Biochemist: A helix of ThiS, a bacterial thiamine biosynthesis protein, presents a tyrosine to the heavy chain of this antibody Fv.

The target sequence is: MKLTVKLIGPLIYEGGFSEKALTLPGPMTAGELSAYVKIDKKRPTIITRNGKAVAAGDQLKDGDRVVISHIYSGG

The starting Fv is: VH: EVQLVQSGAEVKKPGASVKVSCKASGYTFTYYSMHWVRQAPGQGLEWIGGIGLRNGYIVYRRKFQGRVTMTADTSTSTVYMELSSLRSEDTAVYYCARYDIGITFDVWGQGTLVTVSS VL: DVQVTQSPSSLSASVGDRVTITCRSSQSLSFSDIGNFASWYLHKPGKAPQLLIYEASNRASGVPDRFSGSGSGTDFTLTISSLQPEDFATYYCMQEFDIPWTFGQGTKVEIK

Predicted complex (target, then binder):
């Protein structure tokens, strides 16, 4: 499964990239992709798929554009 | 007390290199990235790049790509920025600043004046 | 690259004045209407820049209550409610939504 992942702002130093095309070993949910790209599971984030927010359990599809951003927790 | 202490002022000729150090203390060095920002005389602040200290990820602003190298020594909690092929327009005060998600540049070094003159 | 532009480039004010500085981004610094990747810094000659505001509206530790930030998306404002003698400085906004991190051109606040 091939998709594009973009990390917003400060997450680039956690994930080690700003934007990257990935070939994944198989099907993944949004939450599994976040872990795959080494974003700490405890970090509050928002994930969008093709511009629309998704839950961690939502499935990703071939060709998706995924964006991950930190959200300010406790705020 | 969280501190970033930079090396002293440098005077260089065009074509030389300069290496500026930034020693961190009072916090866990690898929890933050370290960035470099400069200000040339009469100019605003300009981001040069940053180094992630947990995973070694480095980003340079494109105009500096090929002339700048950022390194770190975790045993001494020190980050270095080396700028090569110096030109007169590289005359500036160079600041290190630590960076974290959700806080941005909260602690800065005192600055290092680099003067490039013939 | 994301560009940020400050207004005004300079201003003259007196102690006690209310000062407002704006920062406009070439693209939204919000993600899904959540978060605002803009910050404000104070810079005095011979000193390091000082963080004032992060994520558009949060005061950094030790920053006096007279400093406030607001705005979202592309438009951000720094307000100094009652200018003090130590506030005469140059102020910068910065975006951290996307690399390269970019600063506004600066706003110099001078004594009238």
């Amino acid at each position: 499964m091939k998709l594009t992942v973009k990390l917003i702002g400060p997450l680039i130093y956690e994930g080690g990239f700003s934007e990257k095309a990935l070939t994944l070993p198989g099907p993944m949910t949004a939450g599994e992709l976040s872990a795959y790209v080494k974003i700490d599971k405890k970090r509050p984030t928002i994930i969008t798929r093709n511009g629309k927010a998704v839950a961690a359990g939502d499935q990703l599809k071939d060709g998706d554009r995924v964006v991950i951003s930190h959200i300010y927790s406790g705020g | 007390e969280v501190q970033l202490v930079q090396s002293g002022a440098e005077v260089k000729k065009p074509g030389a290199s300069v290496k500026v150090s930034c020693k961190a203390s009072g916090y866990t060095f690898t929890y933050y990235s370290m960035h470099w920002v400069r200000q040339a005389p009469g100019q605003g602040l300009e981001w040069i790049g940053g180094i992630g200290l947990r995973n070694g990820y480095i980003v340079y602003r494109r105009k500096f790509q090929g002339r700048v190298t950022m390194t770190a020594d975790t045993s001494t909690s020190t980050v270095y920025m080396e700028l090569s092929s110096l030109r007169s327009e590289d005359t500036a005060v160079y600041y290190c600043a630590r960076y974290d998600i959700g806080i941005t540049f909260d602690v800065w070094g005192q600055g290092t004046l680099v003067t490039v003159s013939s | 690259d994301v560009q940020v532009t400050q207004s005004p480039s300079s201003l003259s004010a007196s102690v006690g004045d209310r000062v407002t500085i704006t920062c406009r981004s070439s693209q939204s610094l919000s993600f899904s209407d959540i978060g605002n990747f803009a910050s404000w810094y104070l810079h005095k000659p011979g000193k390091a820049p000082q963080l004032l505001i992060y994520e558009a509206s949060n005061r950094a530790s030790g920053v006096p209550d007279r400093f406030s930030g607001s705005g979202s998306g592309t438009d951000f404002t720094l307000t100094i409610s009652s200018l003090q003698p130590e506030d005469f400085a140059t102020y910068y906004c910065m975006q951290e939504f996307d690399i390269p991190w970019t600063f506004g051109q600066g706003t110099k606040v001078e004594i009238k």

How do the two meet?

Structural biologist: That tyrosine is target Y13, and heavy S33, H35 and Y57 gather around it. The light chain covers neighboring strand residues, including target I8. Numbering runs sequentially along each chain, and I call antibody residues heavy or light. All the structures and outcomes here are computed predictions, not laboratory measurements.

Biochemist: What happens with heavy G50->V and heavy N55->T together?

Structural biologist: The variant scores below the start, which remains the incumbent, our best design so far. Heavy G50 grazes target Y13, while heavy N55 hydrogen-bonds to that tyrosine's backbone. Valine may crowd the ring and threonine may not reach the backbone, but the variant has no reliable pose, and the two effects can't be separated.

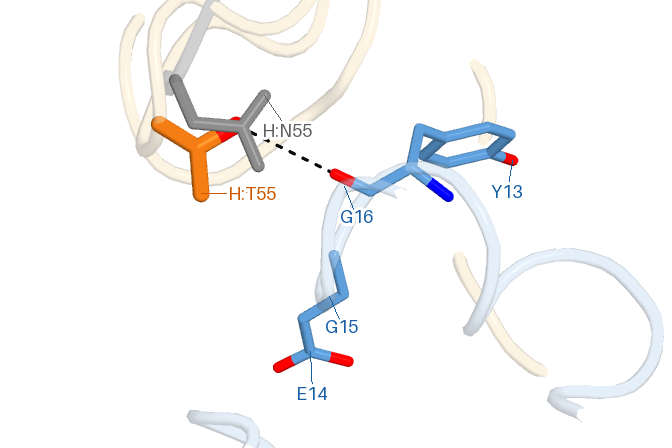
Heavy N55->T beside target Y13, E14, G15 and G16, with the old side chain gray, the new one orange and target residues blue. Throughout, dashed lines are the polar contacts of just the one model drawn; the discussion ignores those that don't recur across predictions.

Biochemist: And heavy Y57->W?

Structural biologist: It is predicted to bind worse. The tyrosine lies against target I12, Y13, G16 and F17. Tryptophan's placement is uncertain, so I can only infer that its larger double ring fits that surface less well.

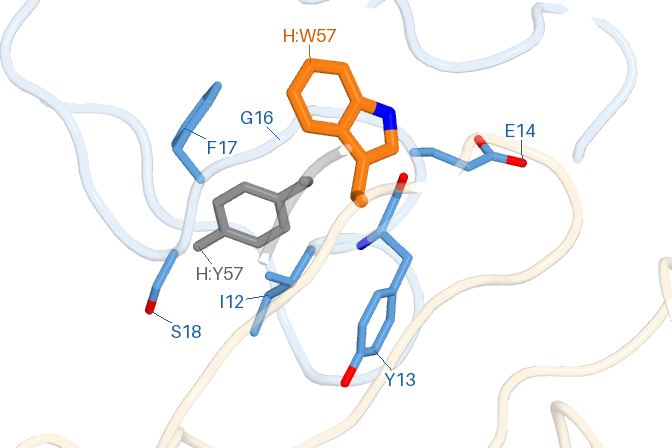
Heavy Y57->W with target residues including I12, Y13, G16 and F17.

Biochemist: What about light F97->Y?

Structural biologist: That scores about level with the incumbent and isn't kept. Either ring rests on target I8, and the backbone hydrogen bond to target G9 persists. The added hydroxyl finds no evident partner.

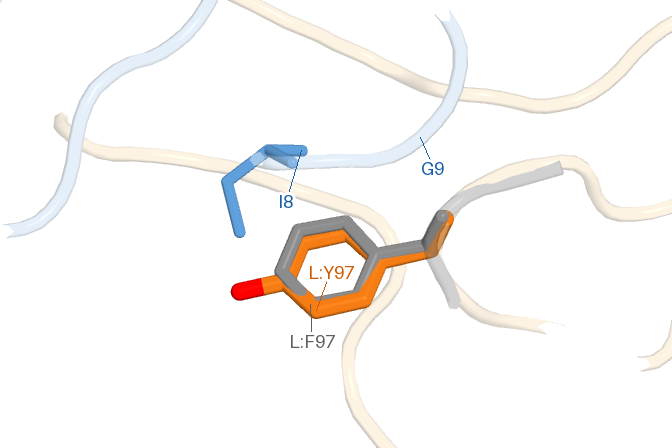
Light F97->Y beside target I8 and G9.

Biochemist: How does heavy H35->Y fare?

Structural biologist: It scores far below the incumbent. Histidine sits against target Y13, whereas the variant can't be placed with confidence. A longer, bulkier side chain probably intrudes on the space the target's own tyrosine needs.

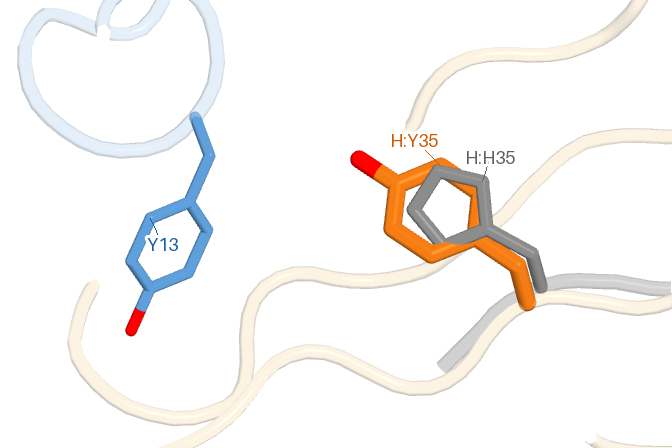
Heavy H35->Y beside target Y13.

Biochemist: And light Y54->I, in the framework?

Structural biologist: Predicted binding is essentially unchanged, so the tyrosine stays. It only brushes target Y72, while isoleucine packs against it. Elsewhere, light I34 reaches target I46, light F37 meets target H70, and light E55 hydrogen-bonds to that histidine. Extra contacts evidently need not make a better design.

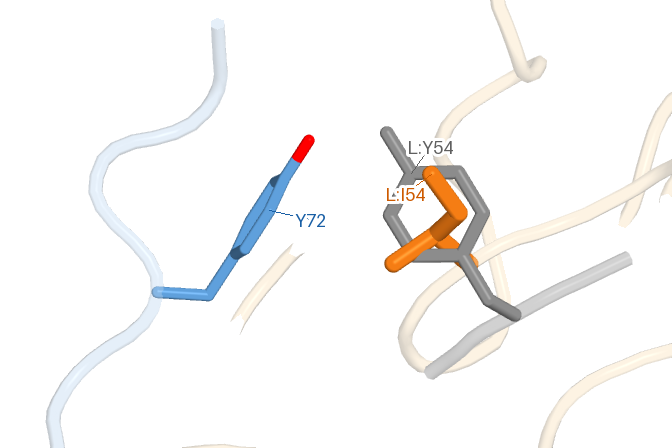
Light Y54->I beside target Y72.

Biochemist: Suppose light F31->D is paired with light I99->V.

Structural biologist: The pair is predicted to bind far worse. Light F31 covers a largely nonpolar patch formed by target I8, I46, T48, V67 and S69, and light I99 touches target S18. No dependable pose emerges for the variant. Aspartate seems poorly suited to that patch, though this pair alone can't assign the blame.

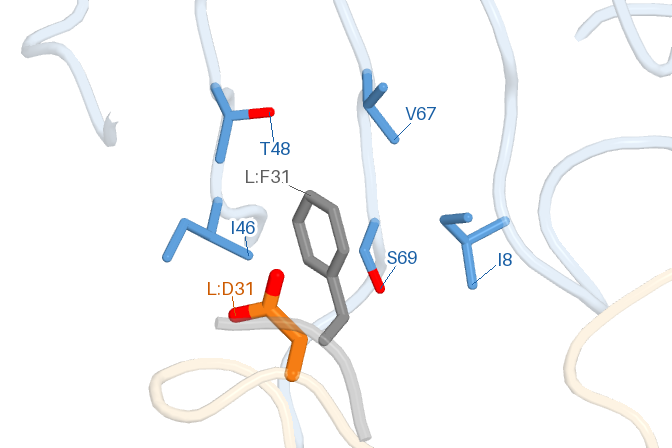
Light F31->D, overlaid on the earlier design's pose, with target I8, I46, T48, V67 and S69.

Biochemist: What does light F31->D do alone?

Structural biologist: It scores below the incumbent. Again the pose is uncertain, but a short, charged side chain would give up the ring's hydrophobic packing and be costly to bury. The drop is smaller than the pair's, suggesting that light I99->V adds harm in that combination.

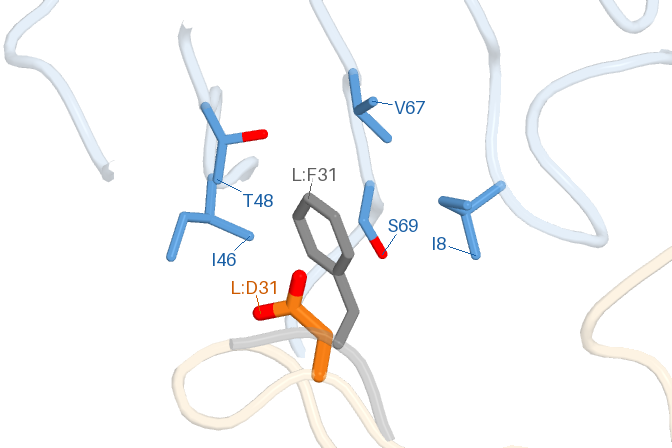
Light F31->D alone, superimposed on the earlier design's pose, with target I8, I46, T48, V67 and S69.

Biochemist: How about heavy G50->M with light E96->T?

Structural biologist: Together they score far below the incumbent. The original contacts are faint: heavy G50 with target Y13, and light E96 with target G9 and P10. Methionine might obstruct the target tyrosine, but there is no trustworthy pose, and either substitution could be responsible.

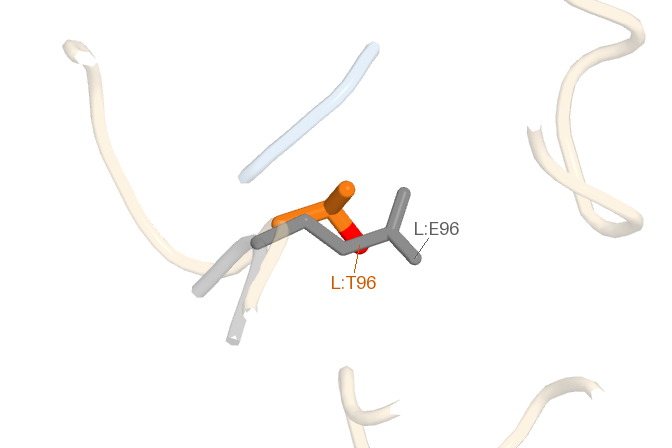
Light E96->T, with no target residue near enough to be drawn.

Biochemist: And heavy G50->L by itself?

Structural biologist: Predicted binding is far worse. Glycine hardly contacts target Y13, and leucine yields no convincing pose. Since the valine, methionine and leucine variants all lose ground, I infer that having no side chain here leaves room for the target's ring.

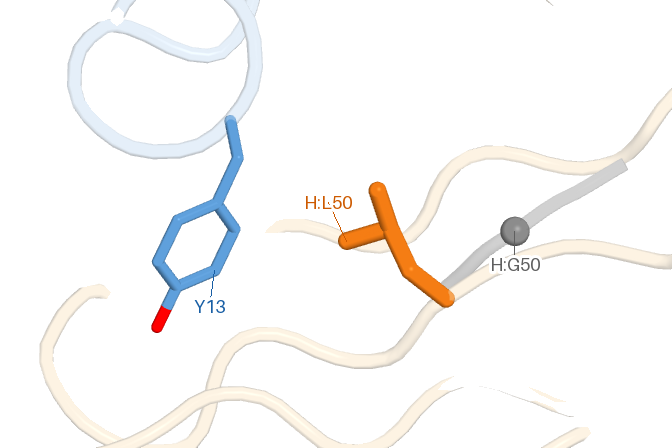
Heavy G50->L beside target Y13.

Biochemist: What comes of light I34->M?

Structural biologist: It roughly ties with the incumbent, which is still the starting design. Both side chains lean on target I71, and light F37 picks up target H70. This position seems to accept either a branched or a flexible hydrophobic residue.

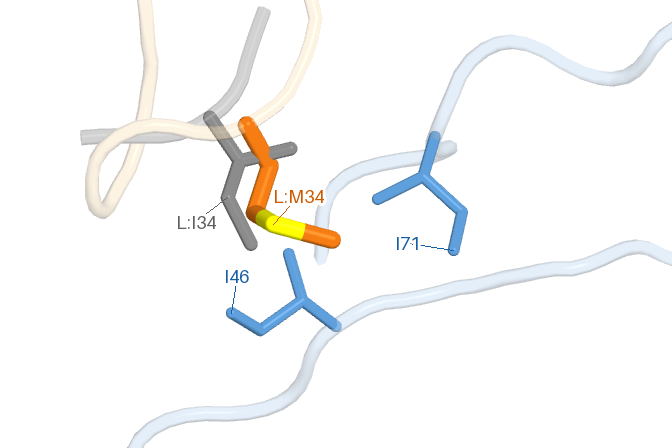
Light I34->M near target I46 and I71.

Biochemist: And light F31->M combined with light E55->F?

Structural biologist: That variant scores far below the incumbent. It replaces both the ring on the target's strand patch and the glutamate against target Y72, and its own contacts are unresolved. Methionine may cover the patch less well, or phenylalanine may be too bulky in the glutamate's place, but neither effect is isolated.

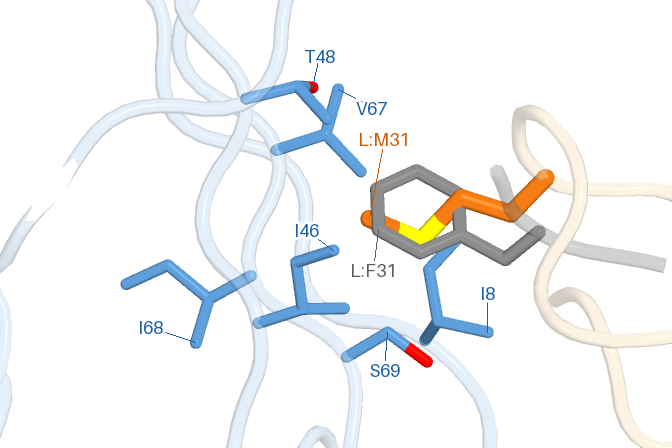
Light F31->M among target I8, I46, T48, V67, I68 and S69.

Biochemist: What about light G35->V?

Structural biologist: It is predicted to bind far better and becomes the incumbent. Glycine makes no steady contact, whereas valine nestles against target H70 and I71, plausibly filling a gap with nonpolar surface. Other contacts appear too: heavy V59 with target Y13, light F37 with target H70, and light W101 with target P10. The whole interface may be settling more snugly.

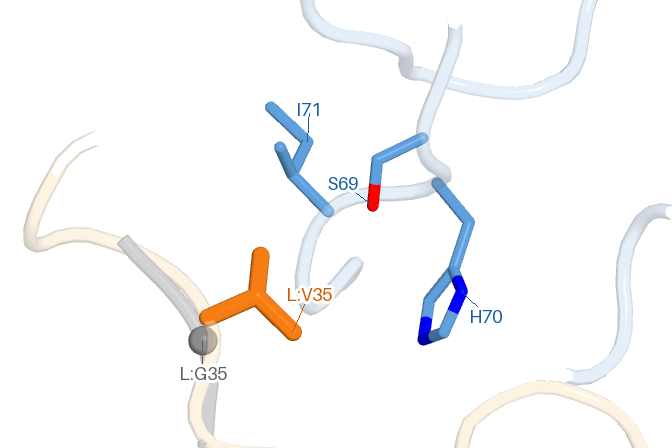
Light G35->V beside target S69, H70 and I71.

Biochemist: On that background, what does light F97->T do?

Structural biologist: It scores far below the new incumbent. Phenylalanine packs against target I8 and makes a backbone hydrogen bond to target G9; threonine merely skims target K6 and I8. Heavy N55 loses a hydrogen bond to the backbone of target E14, light V35 leaves target I71, and light W101 shifts from target P10 to G9. A new hydrogen bond from heavy H35 to target Y13 doesn't compensate. Given that tyrosine is tolerated, an aromatic ring probably helps hold this loop in position.

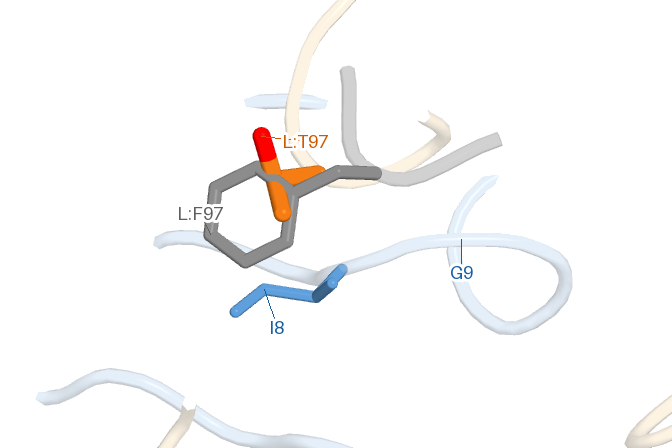
Light F97->T beside target I8 and G9.

Biochemist: How does light I99->T compare?

Structural biologist: This one scores above the incumbent and is carried forward alongside light V35. In this background, isoleucine and threonine both just graze target I12, so the contacts don't explain the gain. A more polar side chain may suit a position so lightly engaged, but that is conjecture.

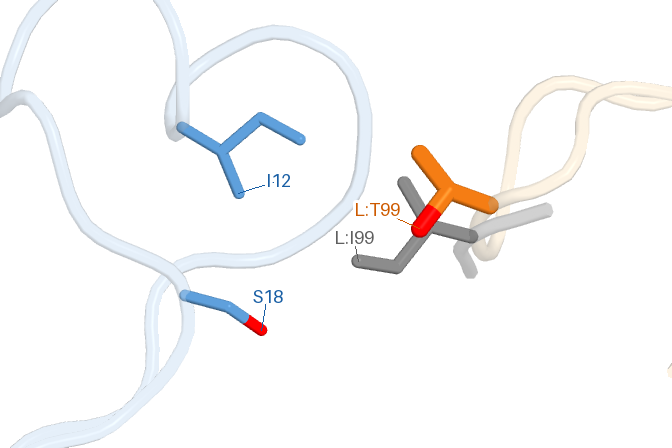
Light I99->T near target I12 and S18.

Biochemist: And heavy I51->V?

Structural biologist: The prediction hardly moves, and the incumbent stands. Either residue has only glancing contact with target Y13, so trimming one carbon appears to matter little.

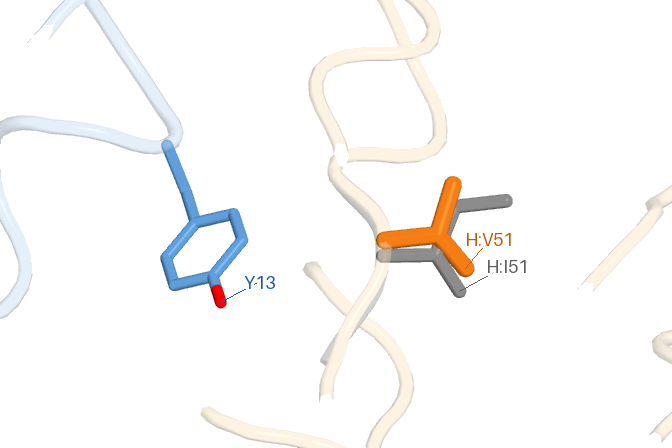
Heavy I51->V near target Y13.

Biochemist: What happens with heavy G102->R and light N58->R?

Structural biologist: The pair is predicted to bind better, and both are kept. Heavy G102 only brushes target H70 and Y72; the arginine makes backbone-to-backbone hydrogen bonds with target S73 and G74 and rests against the latter. Light R58 turns a faint contact with target Y72 into a hydrogen bond to its backbone.

Nearby, heavy I101 gains a backbone hydrogen bond with target H70, and heavy I103 meets target G74 and G75. In exchange, light V35 loses target H70 and I71, and light E55 loses a hydrogen bond to target H70. The benefit probably comes from engaging the target's C-terminal tail, whose glycines leave the backbone accessible. Neither arginine shows a salt bridge, and neither can be credited alone.

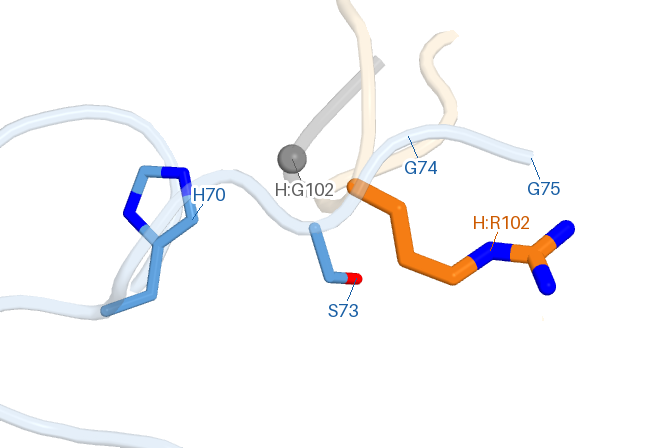
Heavy G102->R with target H70, S73, G74 and G75.

Biochemist: Which design ranks highest overall?

Structural biologist: The one carrying light G35->V, light I99->T, light N58->R and heavy G102->R. It scores far above the start, and its interface is predicted with confidence.

Its sequence is: VH: EVQLVQSGAEVKKPGASVKVSCKASGYTFTYYSMHWVRQAPGQGLEWIGGIGLRNGYIVYRRKFQGRVTMTADTSTSTVYMELSSLRSEDTAVYYCARYDIRITFDVWGQGTLVTVSS VL: DVQVTQSPSSLSASVGDRVTITCRSSQSLSFSDIVNFASWYLHKPGKAPQLLIYEASRRASGVPDRFSGSGSGTDFTLTISSLQPEDFATYYCMQEFDTPWTFGQGTKVEIK

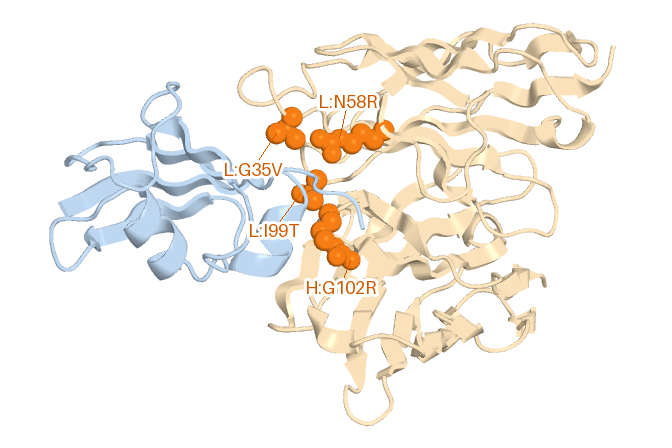
The whole final complex, with the target pale blue, the binder pale orange and side chains that differ from the start as orange spheres.

Biochemist: So what does this target want from a binder?

Structural biologist: Around target Y13, the predictions favor a close-fitting pocket: glycine at heavy 50, histidine at heavy 35 and tyrosine at heavy 57, with heavy N55 hydrogen-bonding to the target backbone. Around target I8 they favor aromatic rings, with phenylalanine at light 31 and phenylalanine or tyrosine at light 97.

They also favor a small hydrophobic residue, valine, at light 35, which ends up against target Y72, and threonine over isoleucine at light 99. Along the target's tail they favor hydrogen bonds to the backbone, made here by arginines at heavy 102 and light 58 together. They disfavor extra bulk around target Y13, a negative charge at light 31, and trading the ring at light 97 for a small polar side chain.